# Weighing substitutions in a minibinder against PhnG

The target is the phosphonate C-P lyase system protein PhnG from Clostridium.

Target sequence: MMAKEGEEKMERRRRTEILIKGRRKVLSHIVSHIRSIHKVEVINEPSLGLSMIKMRERGKGELFYIGEALITEAKVYVDGAMGIGILFGEDSDKALDLAIVDGAYNLNSEECKLFYEILLREEERIKNLENNKKNQILKTKVDFTTMEV

Starting binder sequence: SDAAIAARNLKELARLGRNFRKYAAIAEKLADPGDEESREILAKLKRSFKILKKAIKEKDLKKKKEYIDELRRLDFVLSFMIKELIEAKAAQ

Structure prediction before any mutation:
């Protein structure tokens, strides 16, 4: 079996989505490792903010404002490399942890290769949960059809 | 030096071996072969001990490092999976 060298460090958008959607324990396990080998310095305390939510009106391509979302933002240095964590909602600890992971990857540490498999496993778990929701919707539609008699 | 590298490799292999034996003892007590997650843990442990044997016997420093790197990746994932197994059992 050939080595999958290009898959040993996960791309930023993909890993961030996994860590936001996934279980907190996955993020904590990764962060615990990073803290054990790197110096983490908090640049500022995690802060709350508002982010504008916009949608395109169907068929017109124009954006219109539909509301604001509360976000939490944190910034750190991981051995001098800046990391930024942003999430919807109020969760200062999670935003900080996301920033720590981001900083470790920006540092381009070989240690980040350790995280690849745990992230893949969580990604599969997320996909399975999303598929189960789809299947329940489809099952409900089928059950509804049979009940029409 | 090669002597310093060999000493460091021996220390790391000993640490990894202790970890895998710890995980194996926990899995022996808690793992359920009918459960998919338990089967995956057991499969990874079997692979870990097989590679550990290869790493201990390997004389080529480059190949030994490759084995140690894979063992470190297995250790990281297994430590997480074992924690999950413990938590799942405690919730019953």
């Amino acid at each position: 079996m050939m080595a999958k060298e290009g898959e040993e460090k996960m791309e930023r958008r993909r890993r961030t989505e996994i860590l936001i959607k996934g279980r907190r324990k996955v993020l904590s396990h990764i962060v615990s490792h990073i803290r054990s080998i790197h110096k983490v310095e908090v640049i500022n305390e995690p802060s709350l903010g508002l982010s504008m939510i916009k949608m395109r009106e169907r068929g017109k391509g124009e954006l219109f404002y539909i509301g604001e979302a509360l976000i939490t933002e944190a910034k750190v240095y991981v051995d001098g490399a800046m990391g930024i964590g942003i999430l919807f909602g109020e969760d200062s600890d999670k935003a900080l942890d996301l920033a720590i992971v981001d900083g470790a990857y920006n540092l381009n540490s070989e240690e980040c290769k350790l995280f690849y498999e745990i992230l893949l496993r969580e990604e599969e778990r997320i996909k399975n949960l999303e598929n189960n929701k789809k299947n329940q919707i489809l099952k409900t539609k089928v059950d509804f059809t049979t009940m029409e008699v | 030096s090669d002597a310093a590298i060999a000493a460091r490799n021996l220390k790391e292999l000993a640490r990894l071996g202790r970890n895998f034996r710890k995980y194996a003892a926990i899995a022996e007590k808690l793992a359920d072969p009918g459960d998919e997650e338990s089967r995956e843990i057991l499969a990874k442990l079997k692979r870990s001990f097989k590679i550990l044997k290869k790493a201990i016997k390997e004389k080529d420093l480059k190949k030994k490092k490759e084995y140690i790197d894979e063992l470190r990746r297995l250790d990281f994932v297994l430590s997480f999976m074992i924690k999950e197994l413990i938590e799942a059992k405690a919730a019953q």

All structures and binding outcomes here are computed, not measured.

## 1. F76→M/V77→A

Problem: On binder helix 3, F76 nestles among target H29, I30, H33, L114, F115 and I118, while V77 touches target E117. Would swapping the starting design, our incumbent, for F76→M/V77→A improve predicted binding?

Solution: No, a large setback is predicted, with no reliable binding pose. Trading a broad ring for a flexible chain and shortening its neighbor probably sacrifices too much packing.

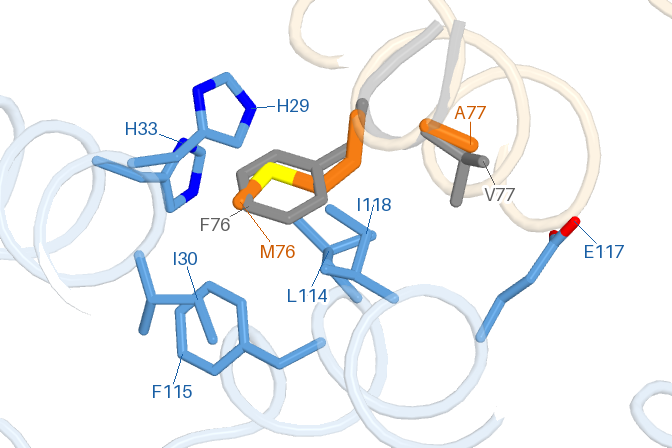
F76→M/V77→A, with old side chains gray, new ones orange and target residues, including H29, L114 and E117, blue. Dashes in these pictures mark polar contacts in a single prediction; some don't hold up in repeat predictions, and the text doesn't count them.

## 2. F76→W/F80→Y

Problem: Binder F80, a turn along from F76 and its hydrophobic patch, lies against target K25, V26, H29 and I118. Weaker or stronger: the binder with F76→W/F80→Y?

Solution: Much weaker, by prediction, and its placement becomes uncertain. Both rings grow and gain a polar group, so aromatic character alone seems insufficient.

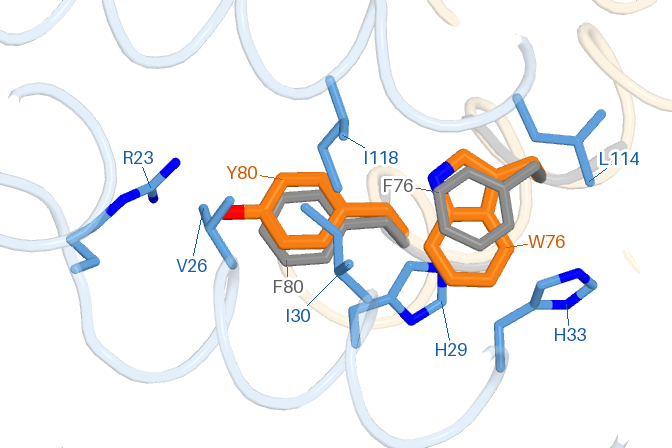
F76→W/F80→Y laid onto the incumbent's pose, beside target V26, H29, H33 and I118.

## 3. R72→Y/F76→N

Problem: On helix 3, R72 forms a salt bridge with target E111 and, like F76, touches target L114. With R72→Y/F76→N, does the binder become less sticky?

Solution: Yes, far less sticky in the model, which finds no convincing complex. Small, polar asparagine probably suits the hydrophobic patch poorly, though the tyrosine may contribute.

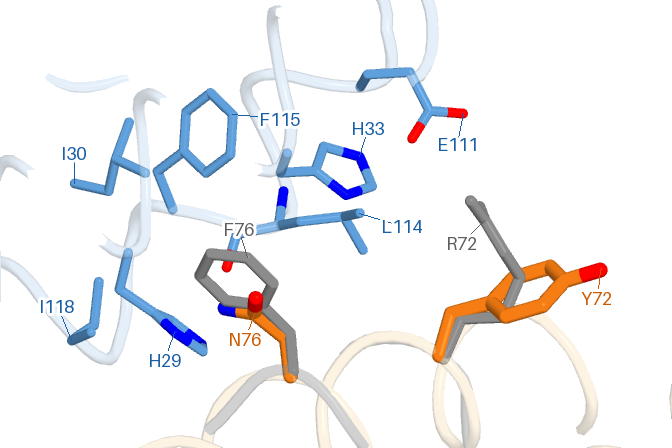
R72→Y/F76→N laid onto the incumbent's pose, near target H29, E111 and L114.

## 4. E36→P/R73→K

Problem: E36 on helix 2 has no lasting target contact, and R73 on helix 3 only grazes target K113 and L114. Is the E36→P/R73→K version a better binder than the incumbent?

Solution: Yes, it is predicted to be better and becomes the incumbent. K73 forms a salt bridge with target E8 and rests against L114. That plausibly explains the gain, although an effect of the proline, which makes no steady contact, cannot be excluded.

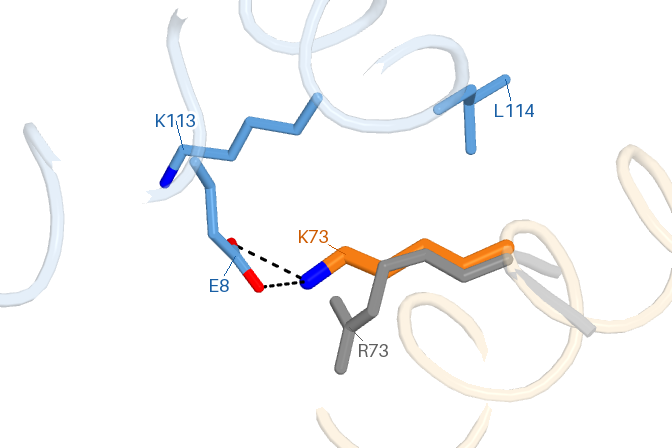
R73→K with target E8, K113 and L114.

## 5. E37→I/E40→F

Problem: On helix 2, E37 and E40 both form salt bridges with target R121, though E40 also sits near the like-charged target E117. We need a binder at least as good as the incumbent. Does E37→I/E40→F clear that bar?

Solution: No, it is predicted to fall far short, with no dependable pose. Hydrophobic side chains cannot pair with the arginine's charge, a loss that likely outweighs any relief from repulsion.

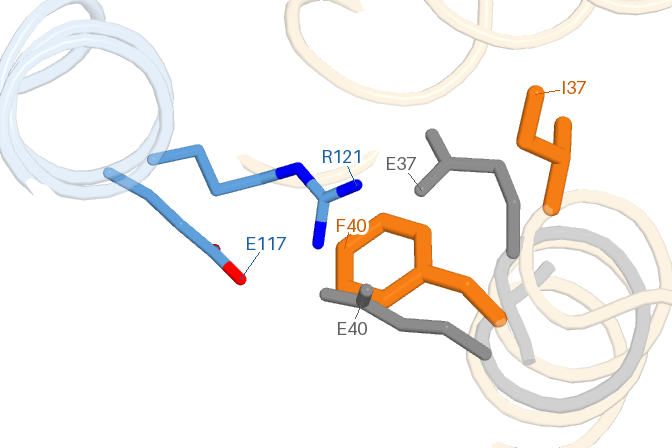
E37→I/E40→F with target E117 and R121.

## 6. E40→W/V77→K

Problem: Binder E40 pairs with target R121, and V77 leans on target E117. Would E40→W/V77→K outcompete the incumbent?

Solution: No, it is expected to lose heavily, and the model cannot place it confidently. Lysine could in principle pair with target E117, but two larger side chains may crowd this spot while removing a salt bridge.

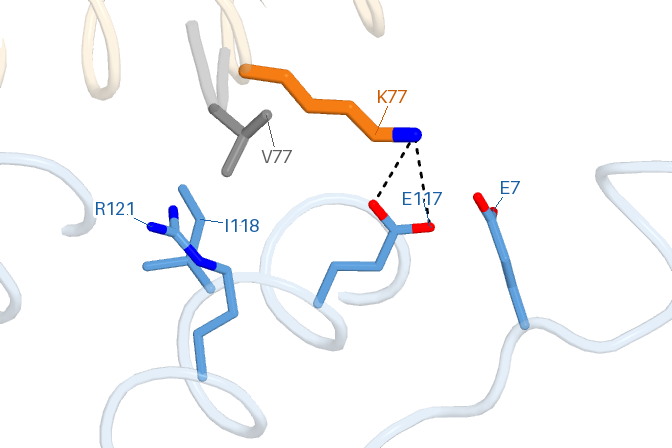
V77→K with target E7, E117, I118 and R121.

## 7. K73→I/F76→Q

Problem: Binder K73 pairs with target E8, while F76 covers the patch around target L114 and F115. Would swapping the incumbent for K73→I/F76→Q improve our hit?

Solution: No, the computed setback is large, and no trustworthy pose emerges. Isoleucine cannot make the salt bridge, and glutamine brings a polar amide to a greasy surface; either could hurt.

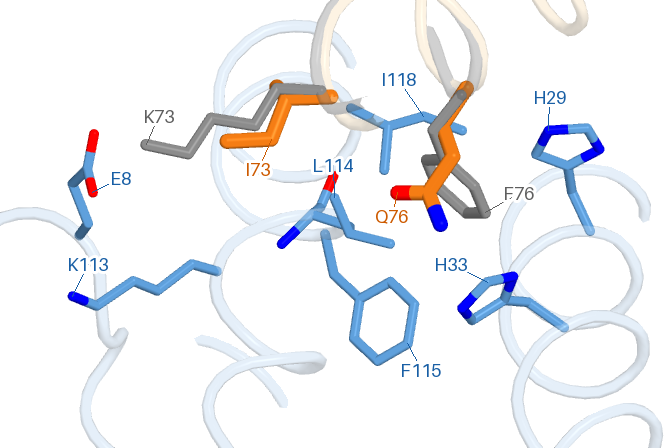
K73→I/F76→Q laid onto the incumbent's pose, near target E8, H29, L114 and F115.

## 8. I56→R/V77→T

Problem: I56 on helix 2 makes no steady target contact, and V77 on helix 3 touches target E117. Weaker or stronger: the binder with I56→R/V77→T?

Solution: Much stronger, by prediction, so both substitutions join the incumbent. T77 still touches target E117 and R56 gains no lasting partner, so the contacts do not explain the gain or show which substitution matters.

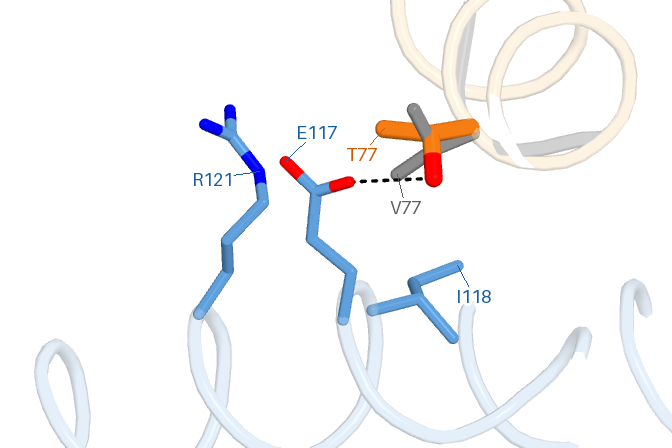
V77→T with target E117, I118 and R121.

## 9. S79→Y/M81→Y

Problem: On helix 3, S79 hydrogen-bonds to target H29, and M81 lies along target R121. With S79→Y/M81→Y, does the binder become less sticky?

Solution: Yes, it is modelled as far less sticky. Y79 rests on target H29 without the hydrogen bond, while Y81 keeps touching target R121 and adds a hydrogen bond to E117. The bulky rings may disturb the helix's fit despite that new bond.

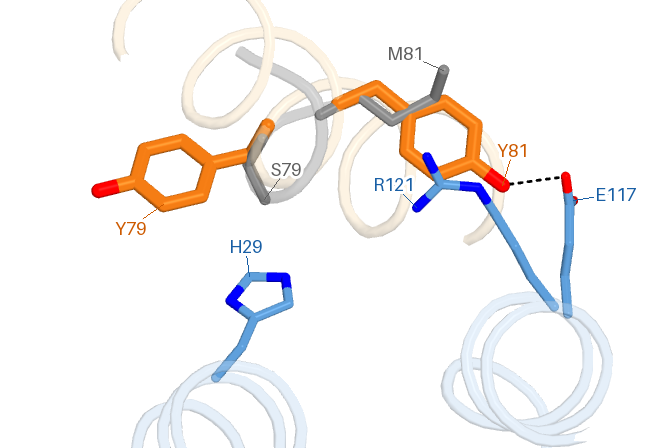
S79→Y/M81→Y with target H29, E117 and R121.

## 10. F80→L/M81→R

Problem: Binder F80 spans target K25, V26, H29 and I118, and M81 meets target R121. Is the F80→L/M81→R version a better binder than the incumbent?

Solution: No, it is predicted to be poorer. L80 no longer reaches target K25 or V26, and R81 puts positive charge against target R121, which trades its salt bridge with binder E40 for one with E84. Reduced packing and repulsion are both plausible costs.

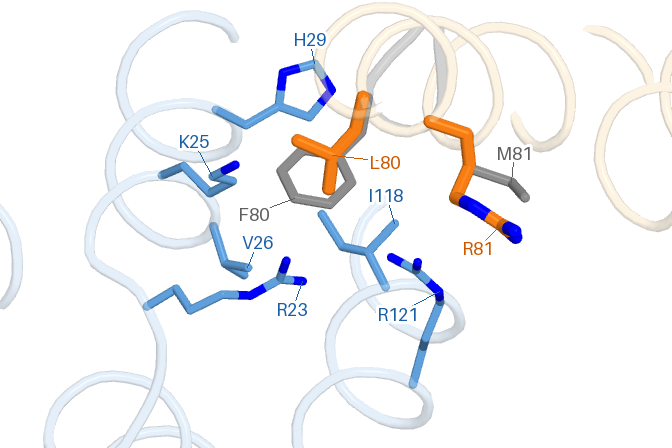
F80→L/M81→R with target K25, V26, H29, I118 and R121.

## 11. K44→R/E66→I

Problem: K44 on helix 2 forms a salt bridge with target E117, and E66 on helix 3 brushes target M2. Does K44→R/E66→I at least equal the incumbent?

Solution: Yes, it roughly matches it in predicted binding, and the incumbent stays. R44 keeps the bridge but approaches the like-charged target R121, while I66 has no steady contact. Binder R72 lets go of target E111 and L114, suggesting those contacts are dispensable.

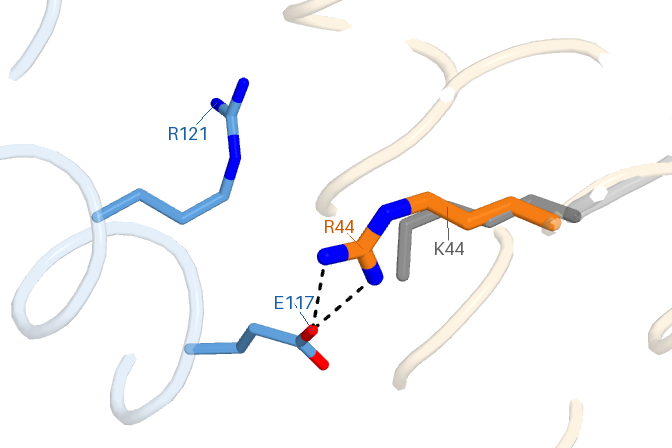
K44→R with target E117 and R121.

## 12. R47→S/F80→E

Problem: R47 on helix 2 scarcely reaches target M1, whereas F80 covers a surface including target V26 and I118. Would R47→S/F80→E outcompete the incumbent?

Solution: No, it is expected to lose by a wide margin, with no credible bound arrangement. Given how little R47 touches, the likelier cause is replacing a ring with a charge against hydrophobic residues.

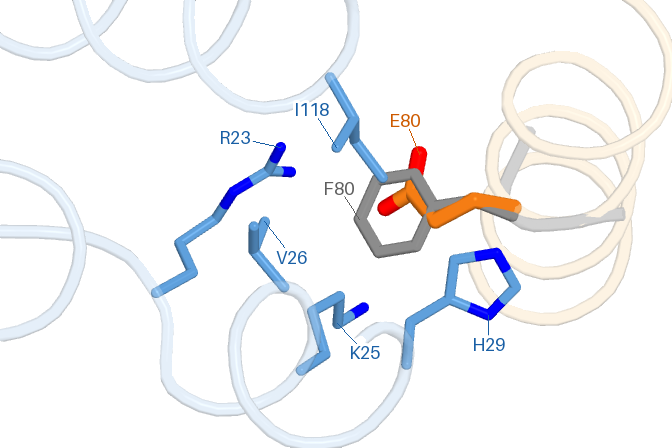
F80→E with target K25, V26, H29 and I118.

## 13. R72→I/S79→Y

Problem: Binder R72 engages target E111 and L114, and S79 hydrogen-bonds to target H29. Would adopting R72→I/S79→Y improve our hit?

Solution: No, a large setback is predicted. I72 loses the salt bridge and only skims target L114, while Y79 lies against target H29. Both variants carrying Y79 fare badly, which casts suspicion on its bulk, although neither tests it alone.

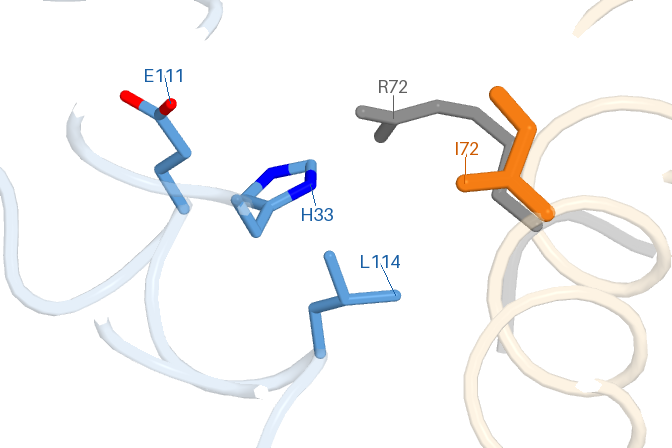
R72→I with target H33, E111 and L114.

## 14. F76→Y/F80→Y

Problem: Binder F76 and F80 both press against target H29 and I118, and tyrosine adds a hydroxyl to each ring. Weaker or stronger: the binder with F76→Y/F80→Y?

Solution: Far weaker, the model predicts. Y76 loses target I30, Y80 loses target K25 and V26, and the hydrogen bonds to target H29 from S79 and the backbone at 76 disappear. The hydroxyls probably keep the rings from seating closely.

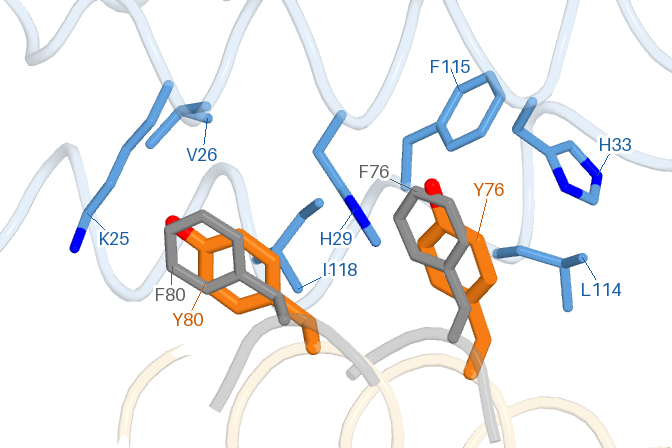
F76→Y/F80→Y with target K25, V26, H29, F115 and I118.

## 15. T77→V/S79→E

Problem: Binder T77 touches target E117, and S79 hydrogen-bonds to target H29. With T77→V/S79→E, does the binder become less sticky?

Solution: No, it is computed to be about equally sticky, and the incumbent remains. V77 keeps its contact, while E79 touches target H29 without hydrogen bonding. Unless the two effects cancel, neither the threonine hydroxyl nor the serine's bond seems essential.

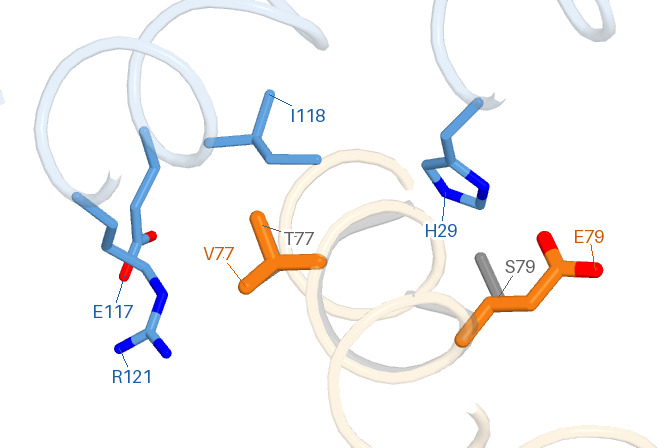
T77→V/S79→E with target H29, E117, I118 and R121.

## 16. A3→E/R8→K

Problem: A3 and R8 lie on binder helix 1, without lasting target contacts. Is the A3→E/R8→K version a better binder than the incumbent?

Solution: No, they are predicted to be on par, so neither substitution is kept. The new residues also stay clear of the target, which likely explains the tie. Binder R72 again loses its contacts at no evident cost.

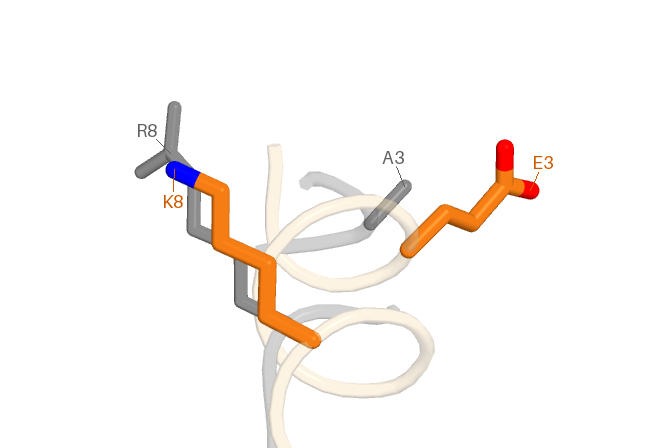
A3→E/R8→K, with no target residue near enough to draw.

## 17. R47→H/E70→L

Problem: R47 on helix 2 and E70 on helix 3 each make glancing contact with target M1. If the incumbent sets the bar, does R47→H/E70→L clear it?

Solution: Yes, it about matches it in the model, without replacing it. Neither new residue holds a target contact, so those light touches probably contribute little.

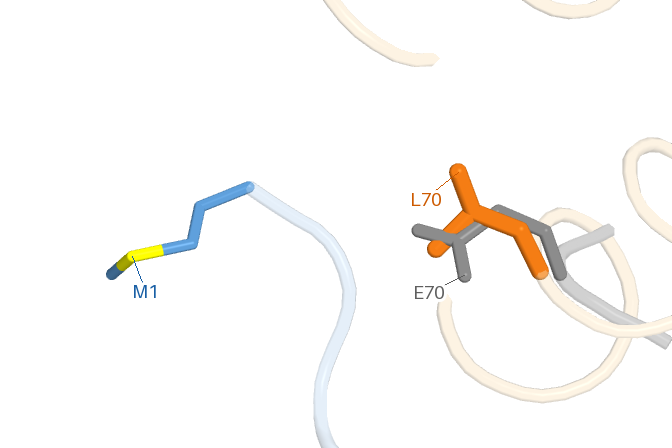
E70→L with target M1.

## 18. F76→W/M81→V

Problem: Binder F76 sits between the target helices carrying H29 and L114, and M81 rests on target R121. Would F76→W/M81→V outcompete the incumbent?

Solution: No, it is predicted to lose badly. W76 keeps the same packing partners and hydrogen-bonds to target H33, but loses the backbone bond to H29. V81 hardly reaches target R121, which exchanges binder E37 for E84 as a salt-bridge partner. The larger ring may shift the helix, and the shorter valine may give up useful packing.

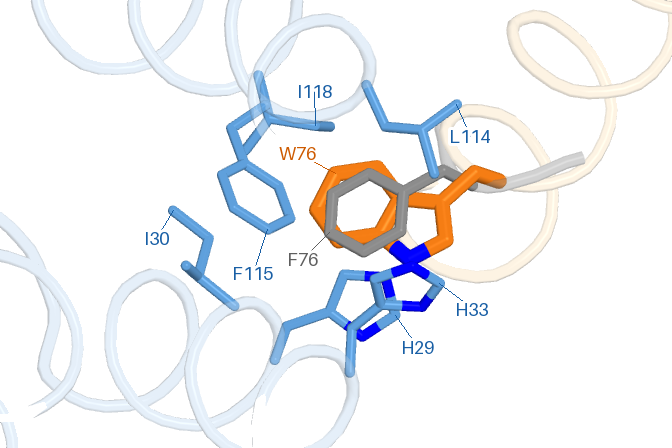
F76→W with target H29, I30, H33, L114, F115 and I118.

## What this target wants from a binder

The best design carries E36→P/I56→R/R73→K/V77→T. It has a confidently modelled interface and is predicted to bind far better than the start.

Final sequence: SDAAIAARNLKELARLGRNFRKYAAIAEKLADPGDPESREILAKLKRSFKILKKARKEKDLKKKKEYIDELRKLDFTLSFMIKELIEAKAAQ

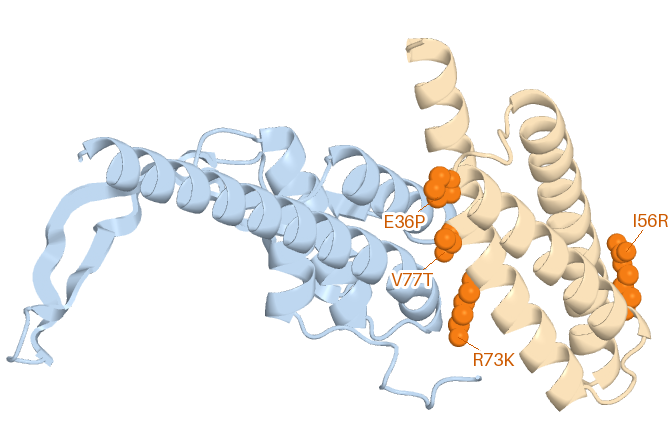
The final complex, with the target pale blue, the binder pale orange and side chains that differ from the start as orange spheres.

The predictions favor phenylalanine at binder positions 76 and 80, covering the largely hydrophobic surface around target V26, H29, I30, L114, F115 and I118. Every variant that changes either ring fares worse, though always alongside a second substitution.

Around this core they favor complementary charges: binder E37 and E40 toward target R121, lysine or arginine at 44 toward target E117, and K73 toward target E8. Binder E84 and E87 pair with target R23 and K25 but are never varied, while the R72 bridge appears less important. A compact threonine or valine suits position 77, serine or glutamate fits at 79, and methionine remains the preferred option at 81. P36 and R56 accompany predicted gains that their own contacts do not explain.

The predictions disfavor smaller, larger or more polar replacements for the phenylalanines, tyrosine at 79, hydrophobic replacements for the acids facing target R121, and positive charge at binder 77 or 81.